The target is a DUF4286 family protein from Lewinellaceae.

Target sequence: MLIYNVTSKIDHRIHAEWLKWMERAYLPAVMETGTVERYQLTRLLGVDETDGPTYALLLTFNSRLVFNIYQEKHLLSNQKAIKDRWGDSVLSFPSMLDVVLKG

Starting antibody Fv: VH: QVQLQQSGPRLVRPSQTLSLTCAISGDSISRKYNFWSWIRQSPSRGLEWLGRTFHLSKWQDDYAVSVKSRITVNPDTSRNQFTLQLNSVTPEDTALYYCARLNVADDDSVSALDYWGQGTLVTVSS VL: QSALTQPASVSGSPGQSITISCTGTSSDVEDLDQASWYQQHPDKAPKVLLYEVSKRPSGVSSRFSGSKSGNTASLTISGLQAEDQADYHCSSDTDNVHYVFGGGTKLTVL

Computed backbone of the complex, before any changes:
């Protein structure tokens, strides 16, 4: 089981519109790929929000194989969709997490 | 419990289409995270993966570059089987052909080709 | 050429340990986190021995173990037995969503 995390800083001016777009357009399209088992969109607490809030989008994949399919077929177009719509108002840092323990 | 049963002709003439069928019992071809592959083994080479079909949200395929222009792998959900079609065969396509499953549905899944068909030796000769 | 390279043959005596290597030769297989190993006896279909480098399916002897270092995965067979005489194949998924096998290794038990 693998989690693909994208931590994003969101400009205050587009925050509300970005959340609506994530819920109504982006995340439904991500789930339509069939590769993502589940997602969580979380807001980081206790961080400096002077330039905007920070969110972590956690995409859970059943295996590295299924993530590789997402990466090869969908990742770049999904990144482009974010960049085309929001430009520098959304700054993102991806990381890959292996689930070592769960309870 | 899961069984893959192959069928199809053993002799194919050059330039014809090689067609093989893999019938599945004990599992569903359309179950999410099932990947249904064709593999061949020739005397001069080891195992060679040819391609796969799978259903995540829709039916999708991946094909090896070496055969991509000639291969089709088709699911048949009503019969719970999938087929290999390899067009324009030559003697270099003479091989032992296998179908196989890869499943990654659960944390306990064996993320490898865990069930194989019995193999079909196909000879391409005039 | 295959994107995964194995030695053509290895040999060992009963009771010894042997290791078979599998090395990625292209950028698509440089990280072998998904390496798998198959055993194939004559006239039989391959059988999975290891997946995800070192995991054993239920029913596979603990004499079979796996590891990786860099772009090389290794299968180790300890306490070699006569029935271990077979062909051994490594495999991996690739970054471009293909699946590849190594050329295979013939193990002879002397």
């Amino acid at each position: 089981m693998l989690i693909y995390n994208v931590t994003s800083k969101i400009d205050h001016r587009i925050h509300a519109e970005w959340l609506k777009w994530m819920e109504r357009a982006y995340l439904p399209a991500v789930m339509e790929t069939g590769t993502v088992e589940r997602y969580q969109l979380t807001r980081l607490l206790g961080v400096d929000e002077t330039d905007g809030p920070t969110y972590a989008l956690l995409l859970t994949f059943n295996s590295r194989l299924v993530f590789n399919i997402y990466q090869e077929k969908h990742l770049l177009s999904n990144q482009k969709a974010i960049k085309d719509r929001w430009g520098d108002s959304v700054l993102s840092f991806p990381s890959m997490l292996d689930v070592v323990l769960k309870g | 419990q899961v069984q893959l049963q192959q069928s199809g002709p053993r002799l194919v003439r050059p330039s014809q289409t090689l067609s093989l069928t893999c019938a599945i019992s004990g599992d569903s071809i359309s179950r999410k995270y099932n990947f249904w592959s064709w593999i061949r083994q020739s005397p001069s080479r080891g195992l060679e993966w040819l391609g796969r079909t799978f259903h995540l949200s829709k039916w999708q395929d991946d094909y090896a570059v070496s055969v991509k222009s000639r291969i089709t792998v088709n699911p048949d959900t009503s019969r719970n089987q999938f087929t290999l079609q390899l067009n324009s065969v030559t003697p270099e396509d003479t091989a032992l052909y296998y179908c196989a499953r890869l499943n990654v549905a659960d944390d306990d899944s064996v993320s490898a080709l865990d069930y194989w068909g019995q193999g079909t030796l196909v000879t391409v000769s005039s | 050429q295959s994107a995964l390279t194995q030695p053509a043959s290895v040999s060992g005596s009963p009771g010894q340990s042997i290791t078979i290597s599998c090395t990625g030769t292209s950028s698509d297989v440089e990280d072998l986190d998904q390496a798998s190993w198959y055993q194939q006896h004559p006239d039989k279909a391959p059988k999975v021995l290891l997946y995800e480098v070192s995991k054993r399916p239920s029913g596979v002897s603990s004499r079979f173990s796996g590891s990786k270092s860099g772009n090389t995965a290794s299968l180790t067979i300890s306490g070699l037995q006569a029935e271990d005489q077979a062909d051994y194949h490594c495999s991996s998924d690739t970054d471009n969503v293909h699946y590849v096998f190594g050329g295979g290794t013939k193990l002879t038990v002397l």

Every structure and binding effect described here is computed rather than measured.

The first trial swaps in H:R52K/L:N96R, which is predicted to leave the antibody a weaker binder. (H: and L: mark the heavy and light chains, each numbered sequentially; target residues have no prefix.) Originally, H:R52 in CDR-H2 only grazes L65, as L:N96 in CDR-L3 does E72. The variant cannot be placed reliably on the target, so contacts don't explain the decline. The starting design remains the parent, the best so far and the basis for the next trial.

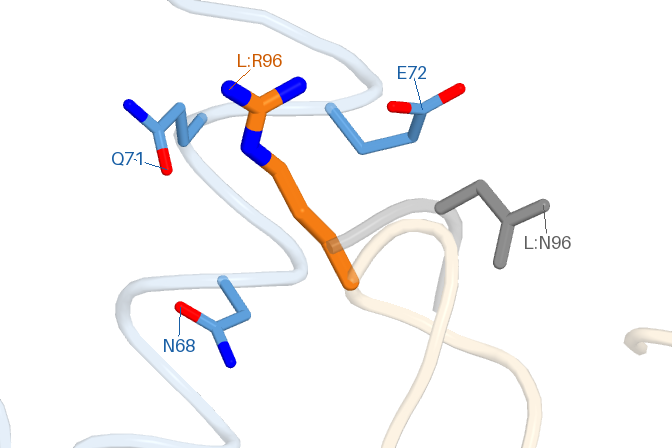
L:N96R overlaid on the parent's pose near N68, Q71 and E72, with the old side chain gray, the new one orange and target residues blue. Only one of the repeated predictions is pictured each time, with dashes for its possible hydrogen bonds; the text goes by what most predictions agree on, which may be fewer bonds.

Under H:L102D, predicted binding is severely impaired. The CDR-H3 leucine rests against L65, and the model finds no convincing arrangement for the aspartate variant. A likely reason is the cost of pulling a charged group out of water to sit beside a hydrophobic side chain.

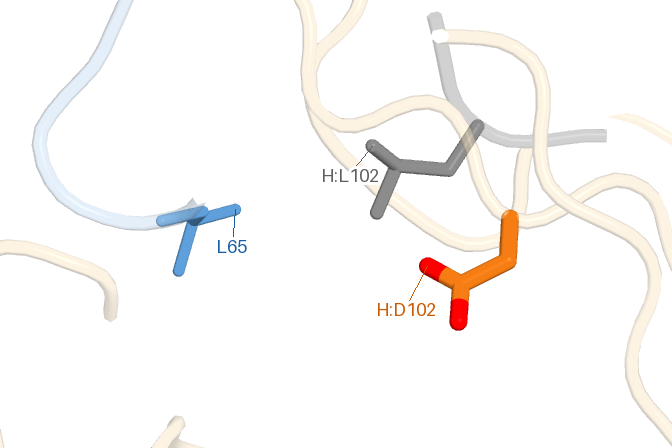
H:L102D beside the target's L65.

Introducing H:F54Y greatly increases predicted affinity. This CDR-H2 ring lies against I69 before and after, but tyrosine adds a hydrogen bond to K73. Its hydroxyl appears to gain a polar partner without sacrificing any packing. This variant becomes the parent.

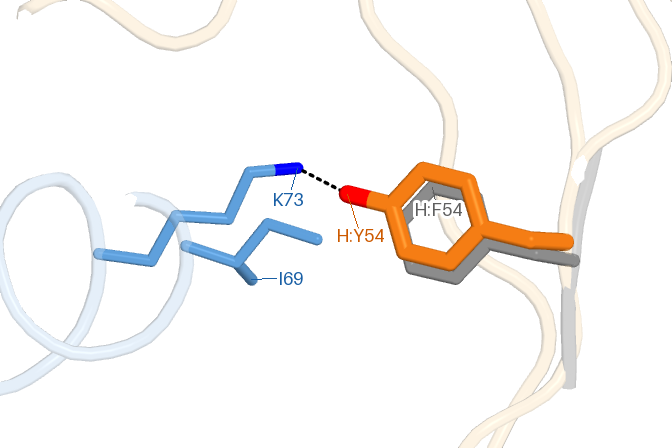
H:F54Y with target residues I69 and K73.

The next change is H:R52L/H:S57P, and the computed outcome is a steep decline. H:L52 makes no lasting contact. In CDR-H2, H:S57 hydrogen bonds to the backbone of E32 and T33, whereas proline, which has no hydrogen bond donor, merely leans on T33. The bond from H:Y54 to K73 also goes, and H:L56 trades I69 for T35. The lost bonds plausibly outweigh the packing gained, including that of H:L102 on L65, though neither substitution can be blamed alone.

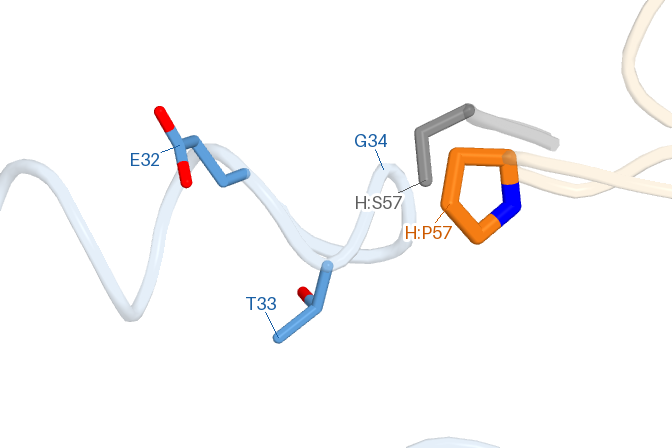
H:S57P beside target residues E32, T33 and G34.

H:Y33W, in CDR-H1, weakens modelled binding. Tyrosine sits against N62 and V66 while hydrogen bonding to E37. Tryptophan keeps the packing but loses the bond, suggesting that the hydroxyl contributes something a larger ring cannot replace.

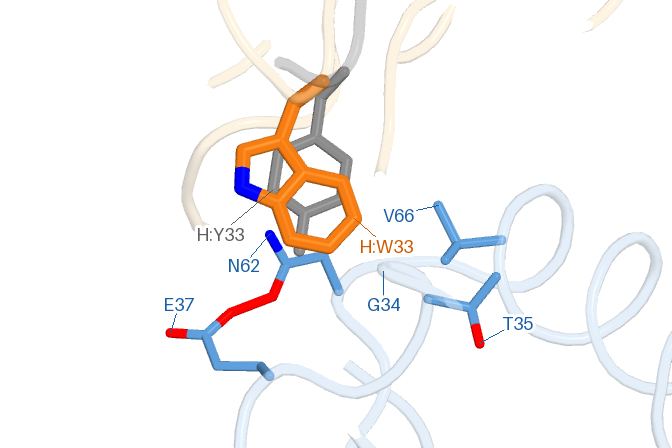
H:Y33W among target residues G34, T35, E37, N62 and V66.

Swapping in H:Y33T is expected to make the antibody a weaker binder. Threonine holds none of the tyrosine's contacts, probably because it is too short. H:K32 forms a salt bridge with E37 but gives up its bond to the G34 backbone, while H:S57 loses its bond to T33 and H:V104 its packing against S63.

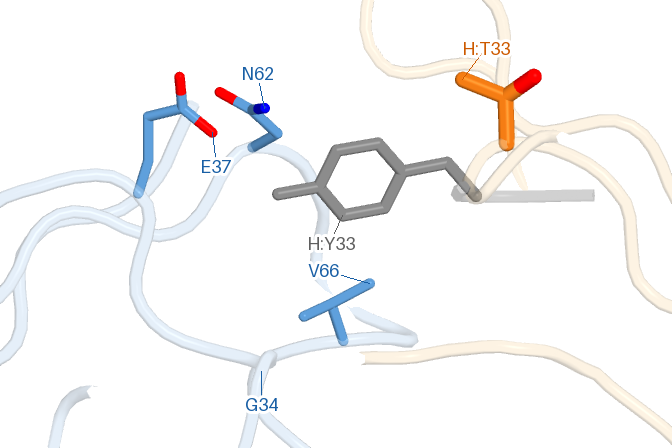
H:Y33T with target residues G34, E37, N62 and V66.

With H:F35Y/H:R52Y, predicted binding is badly impaired. In the parent, H:F35 of CDR-H1 nestles against L65 and I69, and H:R52 skims L65. The variant has no trustworthy modelled position. An extra hydroxyl and another bulky ring may suit this hydrophobic patch poorly, but their effects cannot be separated.

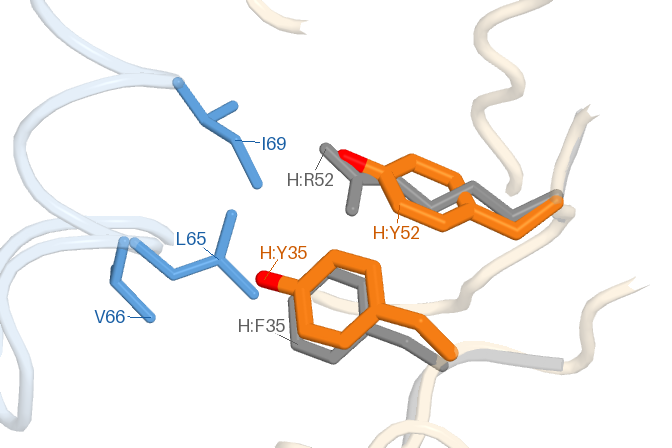
H:F35Y/H:R52Y overlaid on the parent's pose near L65, V66 and I69.

Introducing L:D95T increases predicted affinity. The CDR-L3 aspartate only brushes E72, and threonine is just as loosely associated with N68 and E72, so the contacts offer little explanation. Removing a negative charge near a glutamate may relieve repulsion. The substitution joins H:F54Y in the parent.

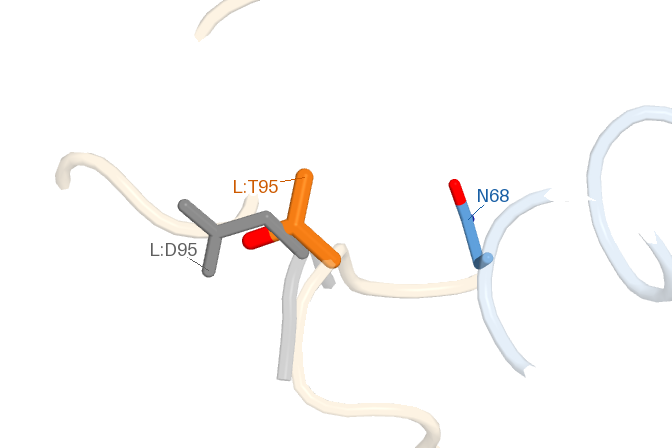
L:D95T near the target's N68.

The following trial makes H:D107E, and the computed outcome is essentially no change. Either acid at this CDR-H3 position forms a salt bridge with K102, whose flexible side chain presumably accommodates the difference in length. The parent keeps its aspartate.

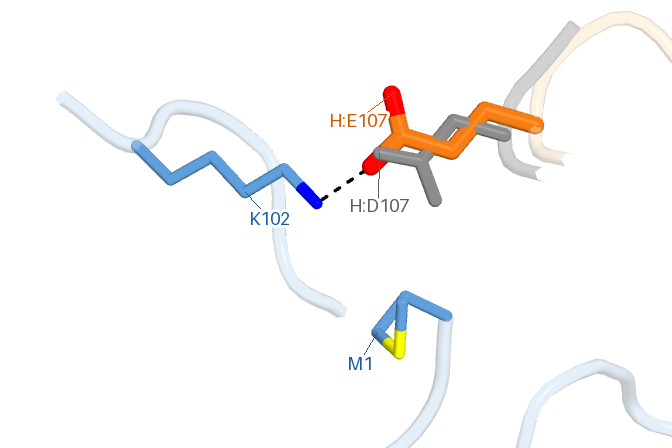
H:D107E with target residues M1 and K102.

H:Y33V sharply weakens modelled binding. Valine loses the tyrosine's hold on E37, N62 and V66. H:K32 again leaves G34 for E37, and H:S57 loses its bond to T33. Together with the threonine result, this suggests that a short, branched side chain can neither span the gap nor keep neighboring contacts in place.

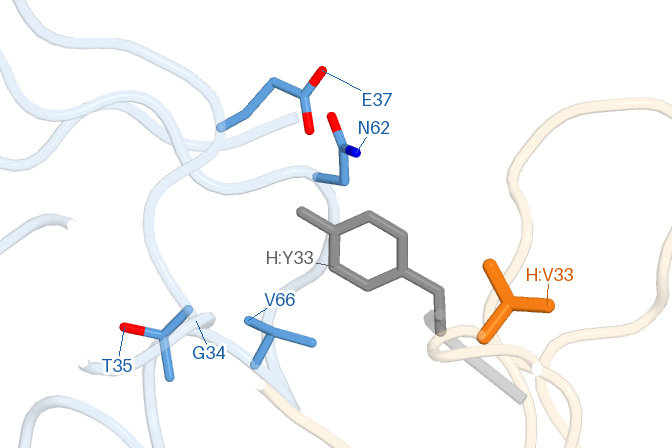
H:Y33V among target residues G34, T35, E37, N62 and V66.

Swapping in H:V104I/L:T94D is predicted to leave a much weaker binder. In CDR-H3, isoleucine retains valine's backbone hydrogen bond to N62 but not its packing against S63. In CDR-L3, aspartate loses threonine's backbone bond to N68. H:Y33 gains packing against E37, but the H:A105 backbone bond to N62 and the H:D107 salt bridge to K102 disappear. Either substitution may be shifting a loop, which is how side chain changes can break backbone bonds.

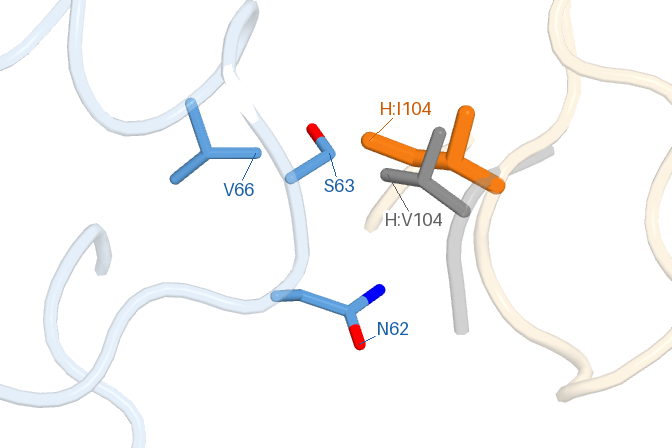
H:V104I beside target residues N62, S63 and V66.

Under H:F35I, computed binding is impaired. Phenylalanine spans L65 and I69 on a target helix, while isoleucine reaches only L65. New packing of H:L102 against L65 and H:V104 against V66 apparently fails to compensate, so the ring's reach seems to matter as well as its hydrophobicity.

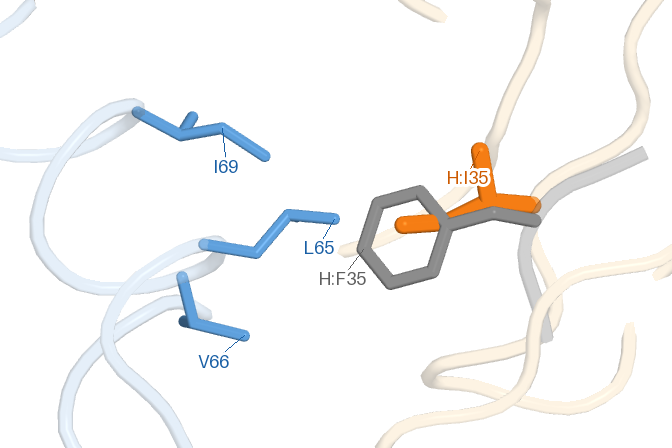
H:F35I with target residues L65, V66 and I69.

Introducing H:K32H leaves predicted affinity about the same, and the parent stands. Both residues at this CDR-H1 position lie against G34 and hydrogen bond to its backbone. That interaction needs no formal charge, which may be why histidine serves equally well.

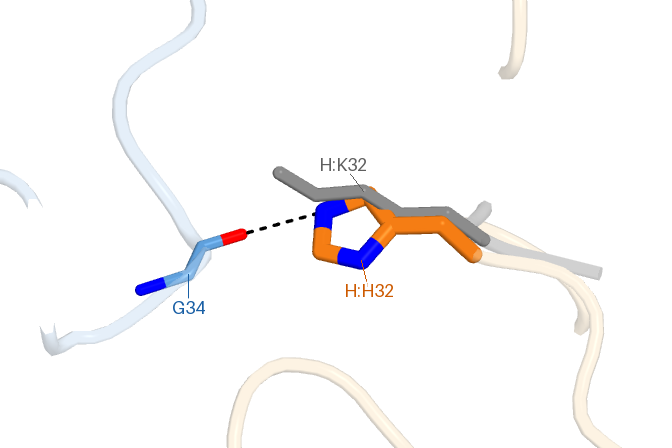
H:K32H beside the target's G34.

Next comes H:Q60D/H:D107E, and the computed outcome is an improvement. H:Q60 in CDR-H2 hardly meets K73, whereas aspartate presses against it and forms a salt bridge. H:E107 preserves the bridge to K102. Since H:D107E alone is neutral on the same parent, the gain most likely comes from H:Q60D and its complementary charge. Both substitutions enter the parent.

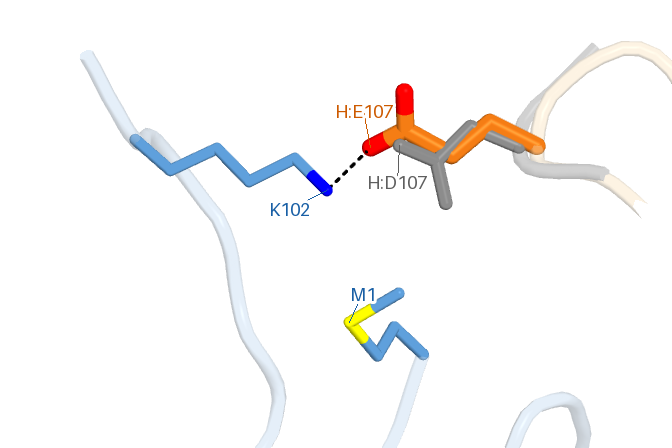
H:D107E near target residues M1 and K102.

H:L56K, in CDR-H2, greatly weakens modelled binding. Leucine fits against G34 and I69. Lysine keeps those contacts, adds T35, and hydrogen bonds to the T33 backbone and the target's H74. However, H:S57 loses its own bond to T33, and H:Y33 exchanges its bond to E37 for one to the T35 backbone. The new contacts seem to displace more valuable ones, and partly burying a charge may add to the cost.

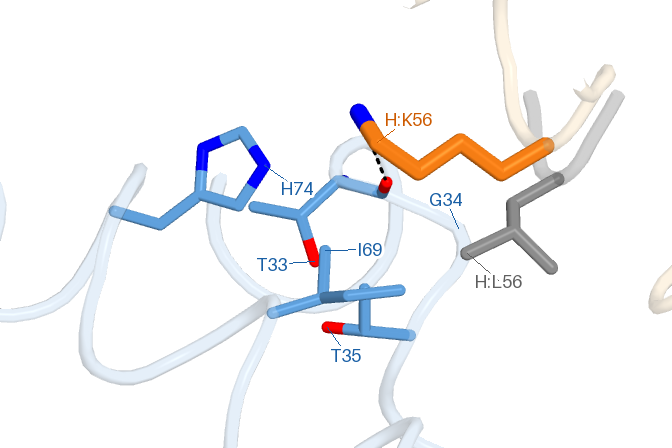
H:L56K among target residues T33, G34, T35, I69 and H74.

The best design in the series carries H:F54Y/H:Q60D/H:D107E/L:D95T. Its interface is modelled with confidence, and it is predicted to bind far better than the start.

Final sequence: VH: QVQLQQSGPRLVRPSQTLSLTCAISGDSISRKYNFWSWIRQSPSRGLEWLGRTYHLSKWDDDYAVSVKSRITVNPDTSRNQFTLQLNSVTPEDTALYYCARLNVADEDSVSALDYWGQGTLVTVSS VL: QSALTQPASVSGSPGQSITISCTGTSSDVEDLDQASWYQQHPDKAPKVLLYEVSKRPSGVSSRFSGSKSGNTASLTISGLQAEDQADYHCSSDTTNVHYVFGGGTKLTVL

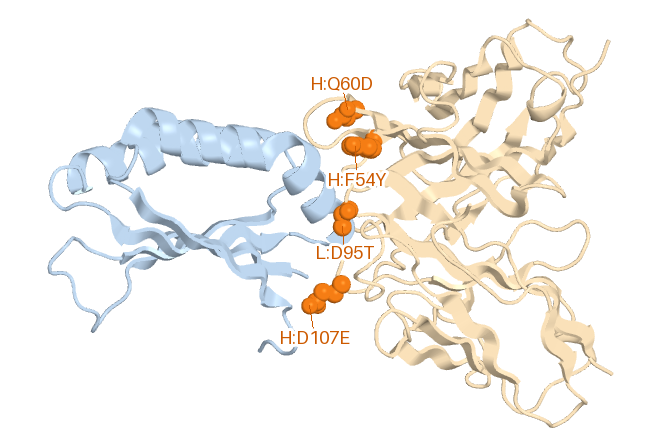
The final complex, with the target pale blue, the binder pale orange and side chains that differ from the start as orange spheres.

Against this target, the predictions favor hydrophobic cover for the helix bearing L65, V66 and I69, with polar partners around it. That means phenylalanine at H:35, leucine rather than an acid at H:102, and tyrosines at H:33 and H:54, where the rings pack and the hydroxyls can reach E37 and K73. Along E32 to G34, they favor serine at H:57, leucine at H:56, and a hydrogen bond donor such as lysine or histidine at H:32.

Around that core, the preferred charges complement the target: aspartates at H:60 and framework position H:62 for K73, either acid at H:107 for K102, a CDR-L1 aspartate for R64, and neutral threonine at L:95 near E72. The predictions argue against shrinking the aromatics at H:33 and H:35 or putting lysine at H:56. Less certainly, since the evidence comes from paired substitutions, they favor leaving H:R52 alone and avoiding changes that disturb the backbone bonds from H:V104 and H:A105 to N62 and from L:T94 to N68.